# Editing a nanobody against a recombinase domain protein

The target is a resolvase/invertase-type recombinase catalytic domain-containing protein from Hyphomicrobiales.

Target sequence: MSVFMVSFRIADRTTVIGSYEERYDSVNTTIQSLTTGRRWSETTSFHLIESDLNSAELATSIDRASLLDHGVDLLVCINLSKKGYKVVGDNRDQDIDAIMAHR

Starting nanobody, numbered sequentially along the chain: QVQLQESGGGLVQPGGSLRLSCAASGFTVDDYKMSWVRQAPGEGREWVSSIVHGSNRTYYADSVKGRFTIARDNVKNTLYLLMDSLKSDDTAVYYCARLAPVRGGVEWSWGQGTQVTVSS

Predicted structure:
């Protein structure tokens, strides 16, 4: 059991995979359905969740079961209990890897 | 190579039904997010429906909810769109699309489309 933060950004436009609203709602719904413990989401596009998955498994599961569009959208899972993290989608700023290497 | 071939379109009266098929080769449809997208004459492309990777989760545009059903047959490697209660506003070329994550972005694959015409 680890604690994760999950944060995402959905581009404000319709793509061939879905509208902004459908893609946004699909990611939220998917995170809710994958949460096996407690979940906190009082801020927008952000969840703290408990899970037995690792960061790559969690990010892949959210990606596979949602309308996230890798070309324009972004999702990040950070394991707060361990050092793992995973980025999925349109990551334009590679500084995340340099920052996370200080952990 | 990745290929998508749509079929099953035609002329139908309002209230009628059609079943569109998208035969896929060069990849397994269950491994990707797959969509139906349509384009009416003189208009941009409109997202219709998607089915996600390795799951029974399906998503629909508000304009087609309750009338259209997207489905996948993994044995035949084929994507379907079952269309019921068709209206004149559904007249369009319907395209099957695959979204594939690649290094540095995405790759879209499209079929040639199949014409659906709803008129009395």
């Amino acid at each position: 059991m680890s604690v994760f933060m999950v944060s995402f950004r959905i581009a404000d436009r319709t793509t061939v995979i879905g509208s902004y609203e459908e893609r946004y709602d699909s990611v939220n719904t998917t995170i809710q359905s994958l949460t096996t413990g407690r979940r906190w989401s009082e801020t927008t596009s952000f969840h703290l969740i408990e899970s037995d998955l690792n960061s790559a498994e969690l990010a892949t599961s959210i990606d596979r079961a949602s309308l996230l569009d890798h070309g324009v959208d972004l999702l990040v899972c950070i394991n707060l209990s361990k050092k793992g993290y995973k980025v999925v989608g349109d990551n334009r700023d590679q500084d995340i890897d340099a920052i996370m290497a200080h952990r | 190579q990745v290929q998508l071939q749509e079929s099953g379109g035609g002329l139908v009266q309002p209230g009628g039904s059609l079943r569109l098929s998208c035969a896929a080769s060069g990849f397994t449809v269950d491994d990707y997010k797959m969509s139906w997208v349509r384009q009416a004459p003189g208009e941009g492309r409109e997202w219709v429906s998607s089915i996600v990777h390795g799951s029974n989760r399906t998503y629909y545009a508000d304009s087609v909810k309750g009338r259209f059903t997207i489905a996948r047959d993994n044995v035949k490697n084929t994507l379907y769109l079952l269309m019921d209660s068709l209206k004149s506003d559904d007249t369009a070329v319907y395209y099957c699309a695959r979204l594939a994550p690649v290094r540095g972005g995405v790759e879209w694959s499209w079929g040639q489309g199949t014409q659906v015409t709803v008129s009395s």

Every structure and outcome here is a computed prediction, untested in the lab.

## Val52Phe

The nanobody's Val52, in the CDR2 binding loop, rests against target Ala65 and Ser66. Should we expect Val52Phe to leave binding intact, or change it?

Result: Change it, for the worse, according to the prediction. No reliable pose emerges. An aromatic ring may be too bulky for this spot at the end of a target helix.

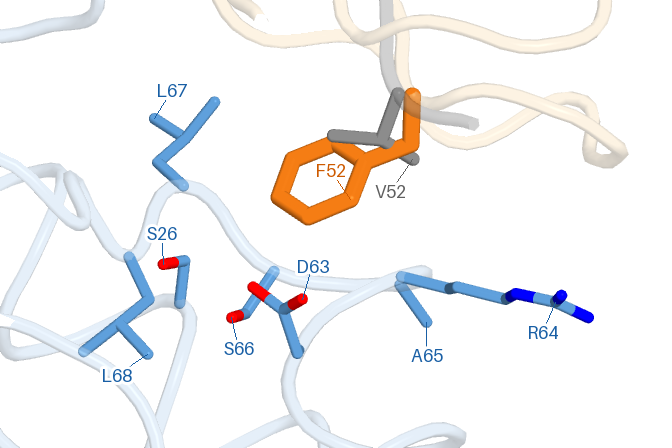
Val52Phe on the earlier pose near target Ala65 and Ser66, with the old side chain gray, the new one orange and target residues blue. Here and below, any dashes link polar atoms that lie close in one sampled model; the discussion ignores those that don't recur across predictions.

## Lys33Met

In CDR1, Lys33 touches target Ile17, forms a salt bridge with Asp63 and hydrogen-bonds to the backbone of Asp63, Ser66 and Leu68. Does Lys33Met improve binding over the best design so far?

Result: No, predicted binding declines. The candidate cannot be placed with confidence. Methionine has a similar reach but no charged amino group, which these polar contacts probably need.

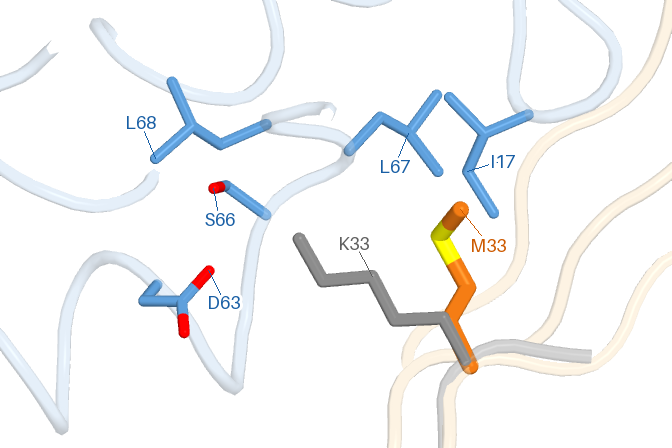
Lys33Met on the earlier pose, beside target Ile17, Asp63, Ser66 and Leu68.

## Val52Ile

Val52Ile adds a single carbon where the nanobody meets target Ala65 and Ser66. Is this candidate an improvement?

Result: No, a predicted regression. Its pose is uncertain, but a setback from so conservative an edit suggests there is little spare room.

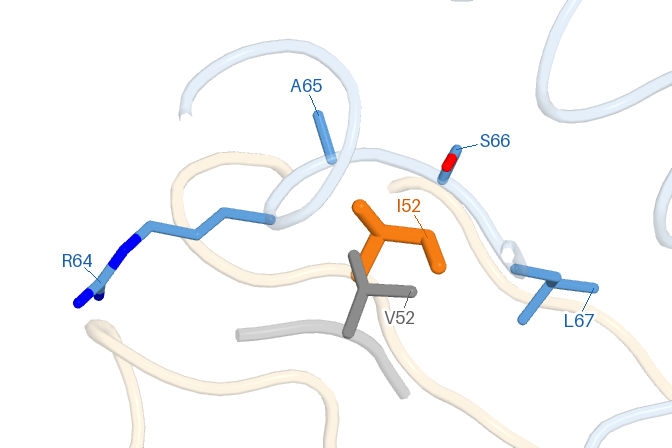
Val52Ile beside target Arg64 through Leu67.

## His53Gln

His53, in CDR2, lies against target Arg64. Statement: His53Gln would impair recognition of the target. True?

Result: True, recognition is predicted to suffer. There is no dependable pose, so contacts cannot explain why the flexible glutamine fares worse.

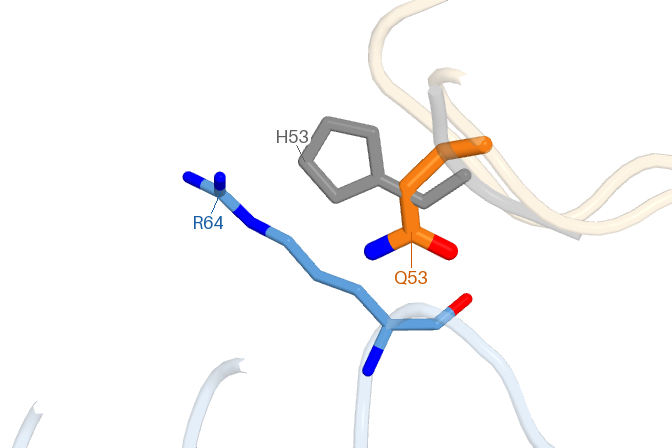
His53Gln on the earlier pose, beside target Arg64.

## Val52Trp

Val52Trp gives the nanobody the largest side chain of all where valine touches target Ala65 and Ser66. Good idea or bad idea for binding?

Result: Bad idea; predicted binding drops. No convincing complex forms, and crowding is again the likely cause.

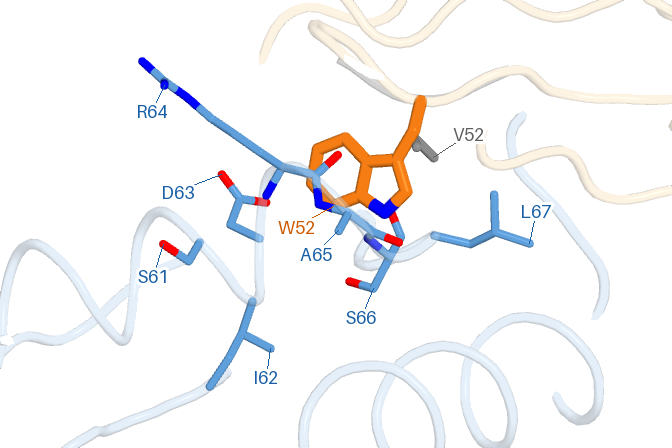
Val52Trp on the earlier pose, along target Ser61 through Leu67.

## Tyr59Pro

Tyr59, in CDR2, sits against target Ser26 and Leu67 and hydrogen-bonds to the Ala65 backbone. What does Tyr59Pro do to binding?

Result: It weakens predicted binding. The pose becomes unreliable. Proline has neither the aromatic surface nor the hydroxyl, so it probably cannot replace those contacts.

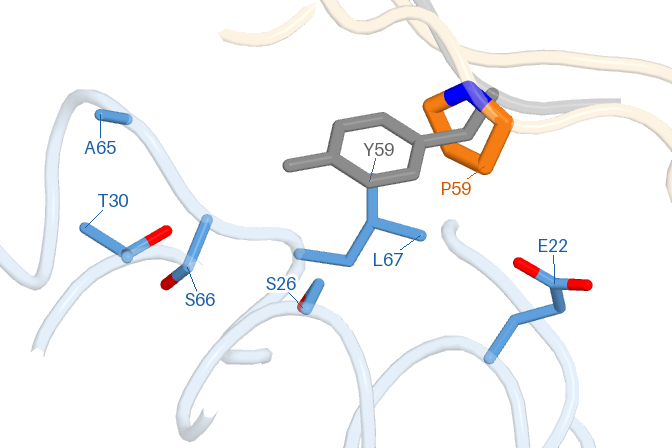
Tyr59Pro on the earlier pose, near target Ser26, Ala65 and Leu67.

## Ser35Trp

Ser35, in CDR1, hydrogen-bonds to the backbone of target Val16. Should we expect binding to stay intact with Ser35Trp, or to change?

Result: The prediction is a change for the worse. No trustworthy pose appears. Tryptophan removes the hydroxyl and may fill space that the target loop needs.

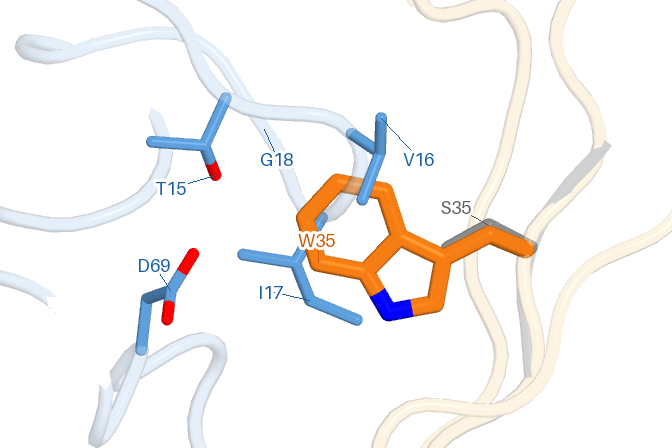
Ser35Trp on the earlier pose, beside target Val16 and Ile17.

## His53Pro

His53Pro replaces the nanobody histidine touching target Arg64. Does it bind better than the best design so far, still the starting sequence?

Result: Yes, predicted binding improves, and the edit is carried forward. Pro53 also leans on target Arg64, so the contact alone does not explain the gain. Proline restricts the backbone and may hold CDR2 in a suitable shape, which glutamine would not.

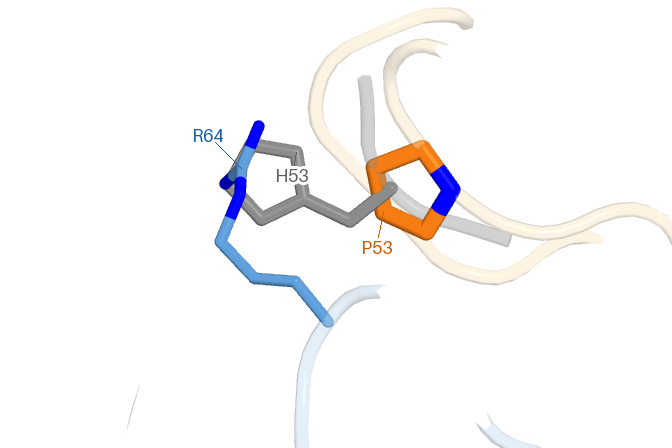
His53Pro beside target Arg64.

## Tyr59Arg

Tyr59Arg puts a positive charge where the nanobody's tyrosine meets target Ser26, Ala65 and Leu67. Does this represent an improvement in binding?

Result: No, a computed regression. The nanobody adopts a different pose, with Arg59 forming a salt bridge to target Asp63 and both touching and hydrogen-bonding to His70. These contacts apparently cannot make up for the earlier arrangement.

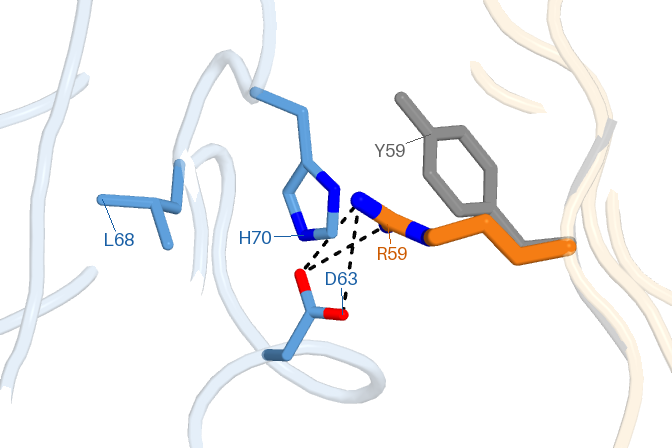
Tyr59Arg near target Asp63, Leu68 and His70, with the old nanobody laid onto the new pose.

## Pro101Tyr

Pro101, in CDR3, touches target His70. Suppose we claim that Pro101Tyr impairs recognition. True?

Result: Not true; predicted recognition improves, and the edit joins His53Pro. Tyr101 keeps the contact with target His70, lies against Asp63, and hydrogen-bonds to Asp63 and the Leu68 backbone. Nanobody Trp108 loses a contact with target Ile17. The gain could reflect the new bonds, more packing surface or a backbone freed from proline.

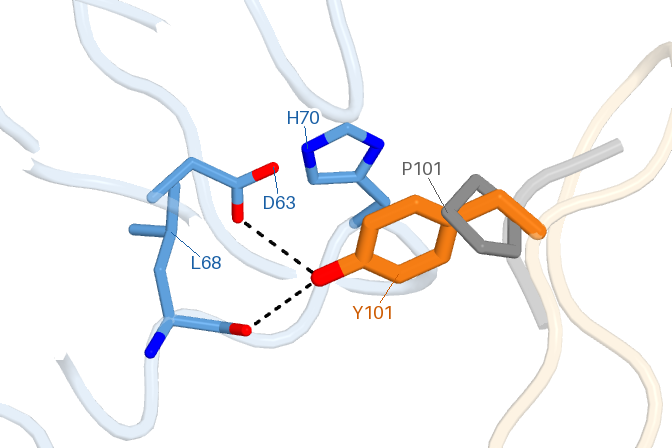
Pro101Tyr with target Asp63, Leu68 and His70.

## Val52Leu

Val52Leu lengthens the nanobody side chain facing target Ala65 and Ser66 and moves its branch outward. Good or bad for binding?

Result: Bad; predicted binding drops sharply. Leu52 touches the same residues, and nanobody Trp108 regains target Ile17, so the contacts do not account for the loss. A strained fit is plausible, as with the other larger replacements.

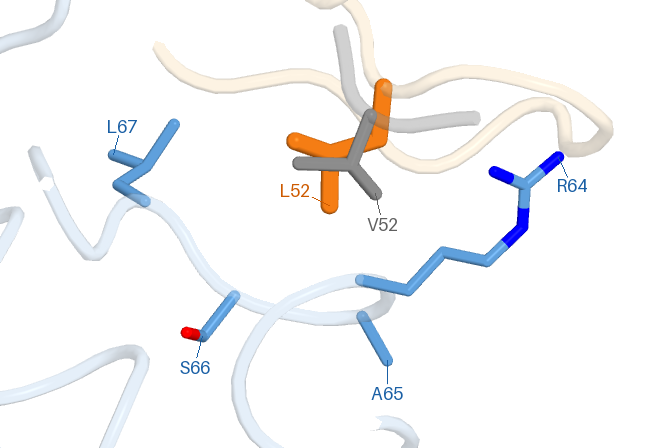
Val52Leu near target Ala65 and Ser66.

## Trp108Ile

Trp108, in CDR3, presses against target Val16. What does Trp108Ile do to binding?

Result: It strengthens predicted binding, and the edit is kept. Ile108 has the same partner, leaving the cause unclear. A compact hydrophobic side chain may fit better around target Val16, which also meets nanobody Val37 and Trp110.

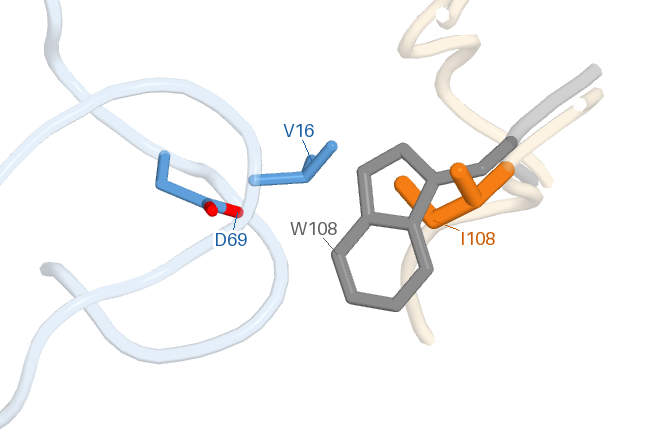
Trp108Ile with target Val16 and Asp69.

## Val52Ser

In the best design so far, nanobody Val52 touches only target Ala65. Should the smaller, polar side chain of Val52Ser leave binding intact, or change it?

Result: Change it, with a worse prediction. Ser52 still reaches target Ala65, but nanobody Arg57 loses its hydrogen bond to that residue's backbone. Valine may supply just enough hydrophobic bulk to support its neighbors without crowding them.

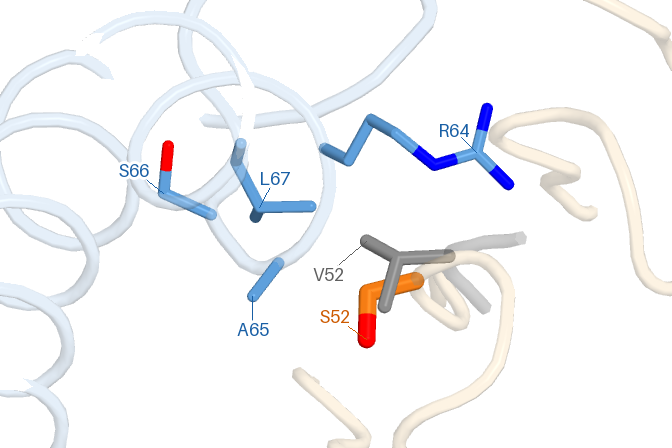
Val52Ser beside target Arg64 through Leu67.

## Lys33His

Nanobody Lys33 still touches target Ile17, pairs with Asp63 and bonds to the nearby backbone. Compared with the best design so far, does Lys33His improve binding?

Result: No, modelled binding declines steeply. His33 merely rests against target Leu67. Nanobody Tyr59 gains a contact with target Glu22, but nanobody Tyr101 and Val106 lose target Asp63 and Gly71, respectively. Shorter and mostly neutral, histidine probably cannot anchor this region as lysine does.

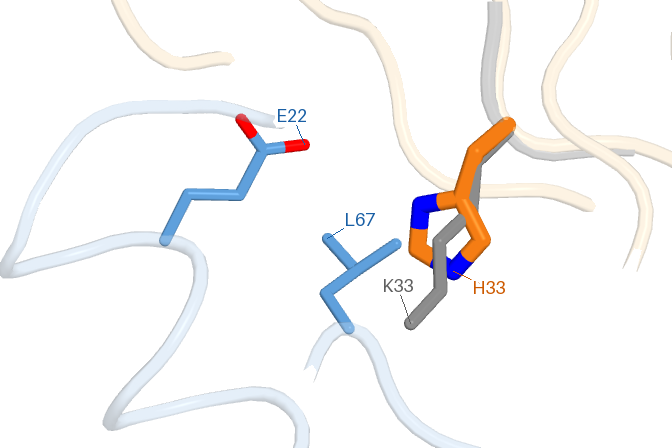
Lys33His near target Glu22 and Leu67, with the old nanobody laid onto the new pose.

## Tyr101Ile

Nanobody Tyr101 lies against target Asp63 and His70, with hydrogen bonds to Asp63 and the Leu68 backbone. Is Tyr101Ile an improvement?

Result: No; predicted binding is about the same, so tyrosine stays. Ile101 touches only target His70. This suggests that tyrosine's hydrogen bonds add little, and that its earlier gain owes more to replacing proline or fitting against His70.

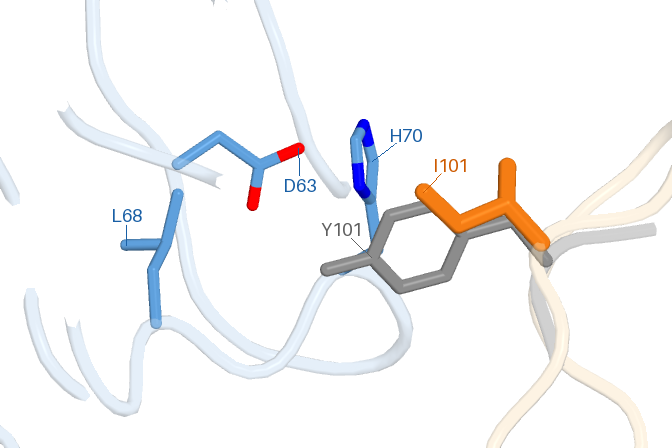
Tyr101Ile with target Asp63, Leu68 and His70.

## Tyr59Ser

Tyr59Ser keeps a hydroxyl but removes the ring through which the nanobody reaches target Ser26, Leu67 and the Ala65 backbone. Statement: this would impair recognition. True?

Result: True, and the predicted loss is large. Ser59 only grazes target Ile17, Glu22 and Leu67. Nanobody Arg57 trades its hydrogen bond with target Ser33 for one with Thr29 and stops packing against Ala65, while nanobody Tyr101 loses its hydrogen bond to target Asp63. Serine seems too short to span the gap.

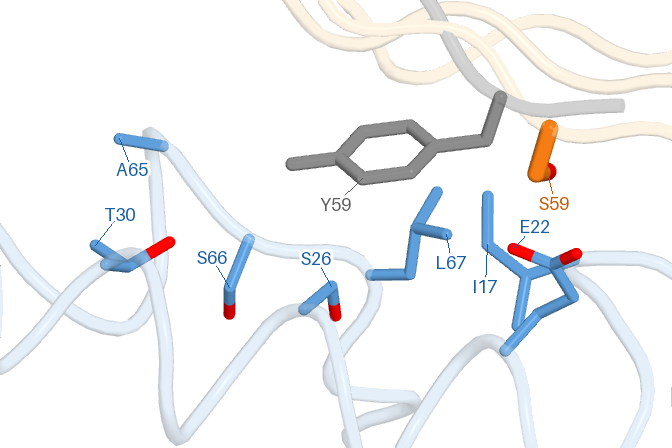
Tyr59Ser near target Ile17, Glu22, Ser26, Ala65 and Leu67.

## Tyr59Ile

Tyr59Ile offers a branched hydrocarbon where the nanobody's tyrosine contacts target Ser26, Ala65 and Leu67. Good idea or bad idea?

Result: Bad idea; predicted binding falls a long way. The pose is unresolved, but hydrophobic character alone appears insufficient here.

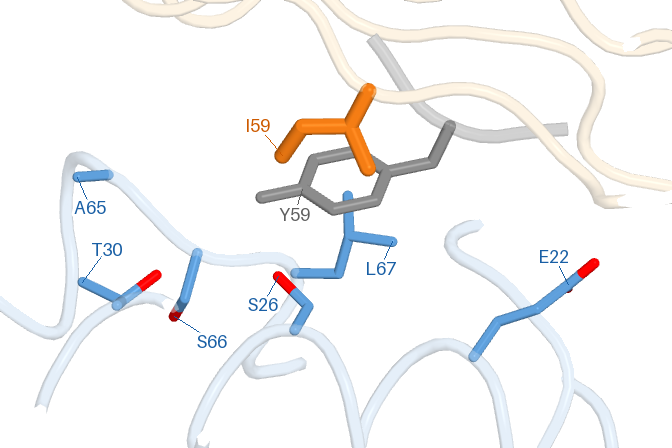
Tyr59Ile near target Ser26, Ala65 and Leu67.

## Ser50Ile

Ser50, in CDR2, hydrogen-bonds to the backbone of target Ile17. What does Ser50Ile do to binding?

Result: It greatly weakens predicted binding. Ile50 touches target Ile17 and Leu67, but serine's bond is gone, as are those from nanobody Ser35 and Trp47 to the same loop's backbone. Trp47 gains contacts with target Val16 and Glu22, and nanobody Lys33 swaps its packing from target Ile17 to Arg64. The added bulk probably shifts the loop away from its hydrogen-bonding partners.

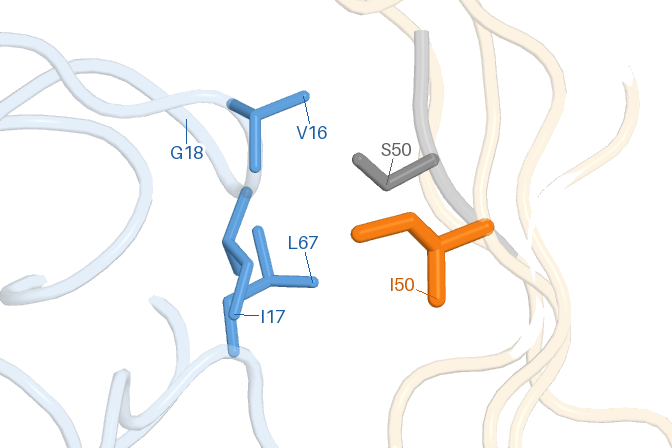
Ser50Ile with target Val16, Ile17, Gly18 and Leu67.

## The final design: His53Pro, Pro101Tyr and Trp108Ile

The best design overall carries these three edits and is predicted to bind far better than the start, with moderate confidence in the modelled interface.

Final sequence: QVQLQESGGGLVQPGGSLRLSCAASGFTVDDYKMSWVRQAPGEGREWVSSIVPGSNRTYYADSVKGRFTIARDNVKNTLYLLMDSLKSDDTAVYYCARLAYVRGGVEISWGQGTQVTVSS

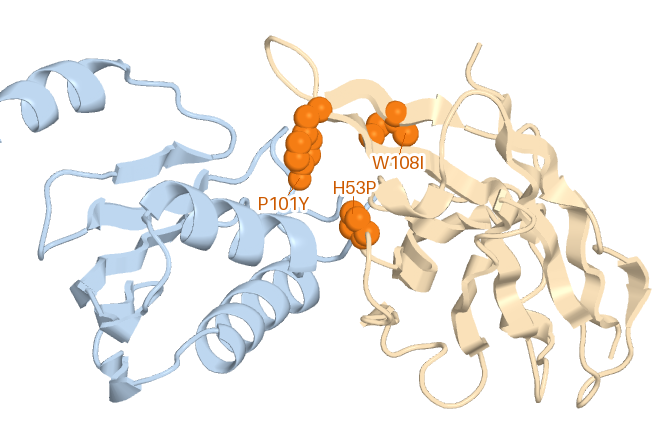
The final complex, with the target pale blue, the nanobody pale orange and the side chains from His53Pro, Pro101Tyr and Trp108Ile as orange spheres.

## What this target wants from a binder

At the target's Val16 and Ile17 loop, the predictions favor hydrophobic packing combined with backbone hydrogen bonds. Nanobody Val37, Trp47, Leu99, Ile108 and Trp110 supply the packing, with isoleucine preferred over tryptophan at 108. Ser35 and Ser50 join Trp47 in bonding to the backbone, and are best kept small and polar.

Along target Asp63 through Leu68, they favor the nanobody's long, charged Lys33, the ring and hydroxyl of Tyr59, the compact Val52 and the rigid Pro53. Beside target His70, nanobody position 101 is more forgiving, with tyrosine and isoleucine performing about equally.

The predictions argue against bulk at nanobody positions 35 and 50, a larger or polar residue at 52, losing the charge at 33, and replacing the tyrosine at 59.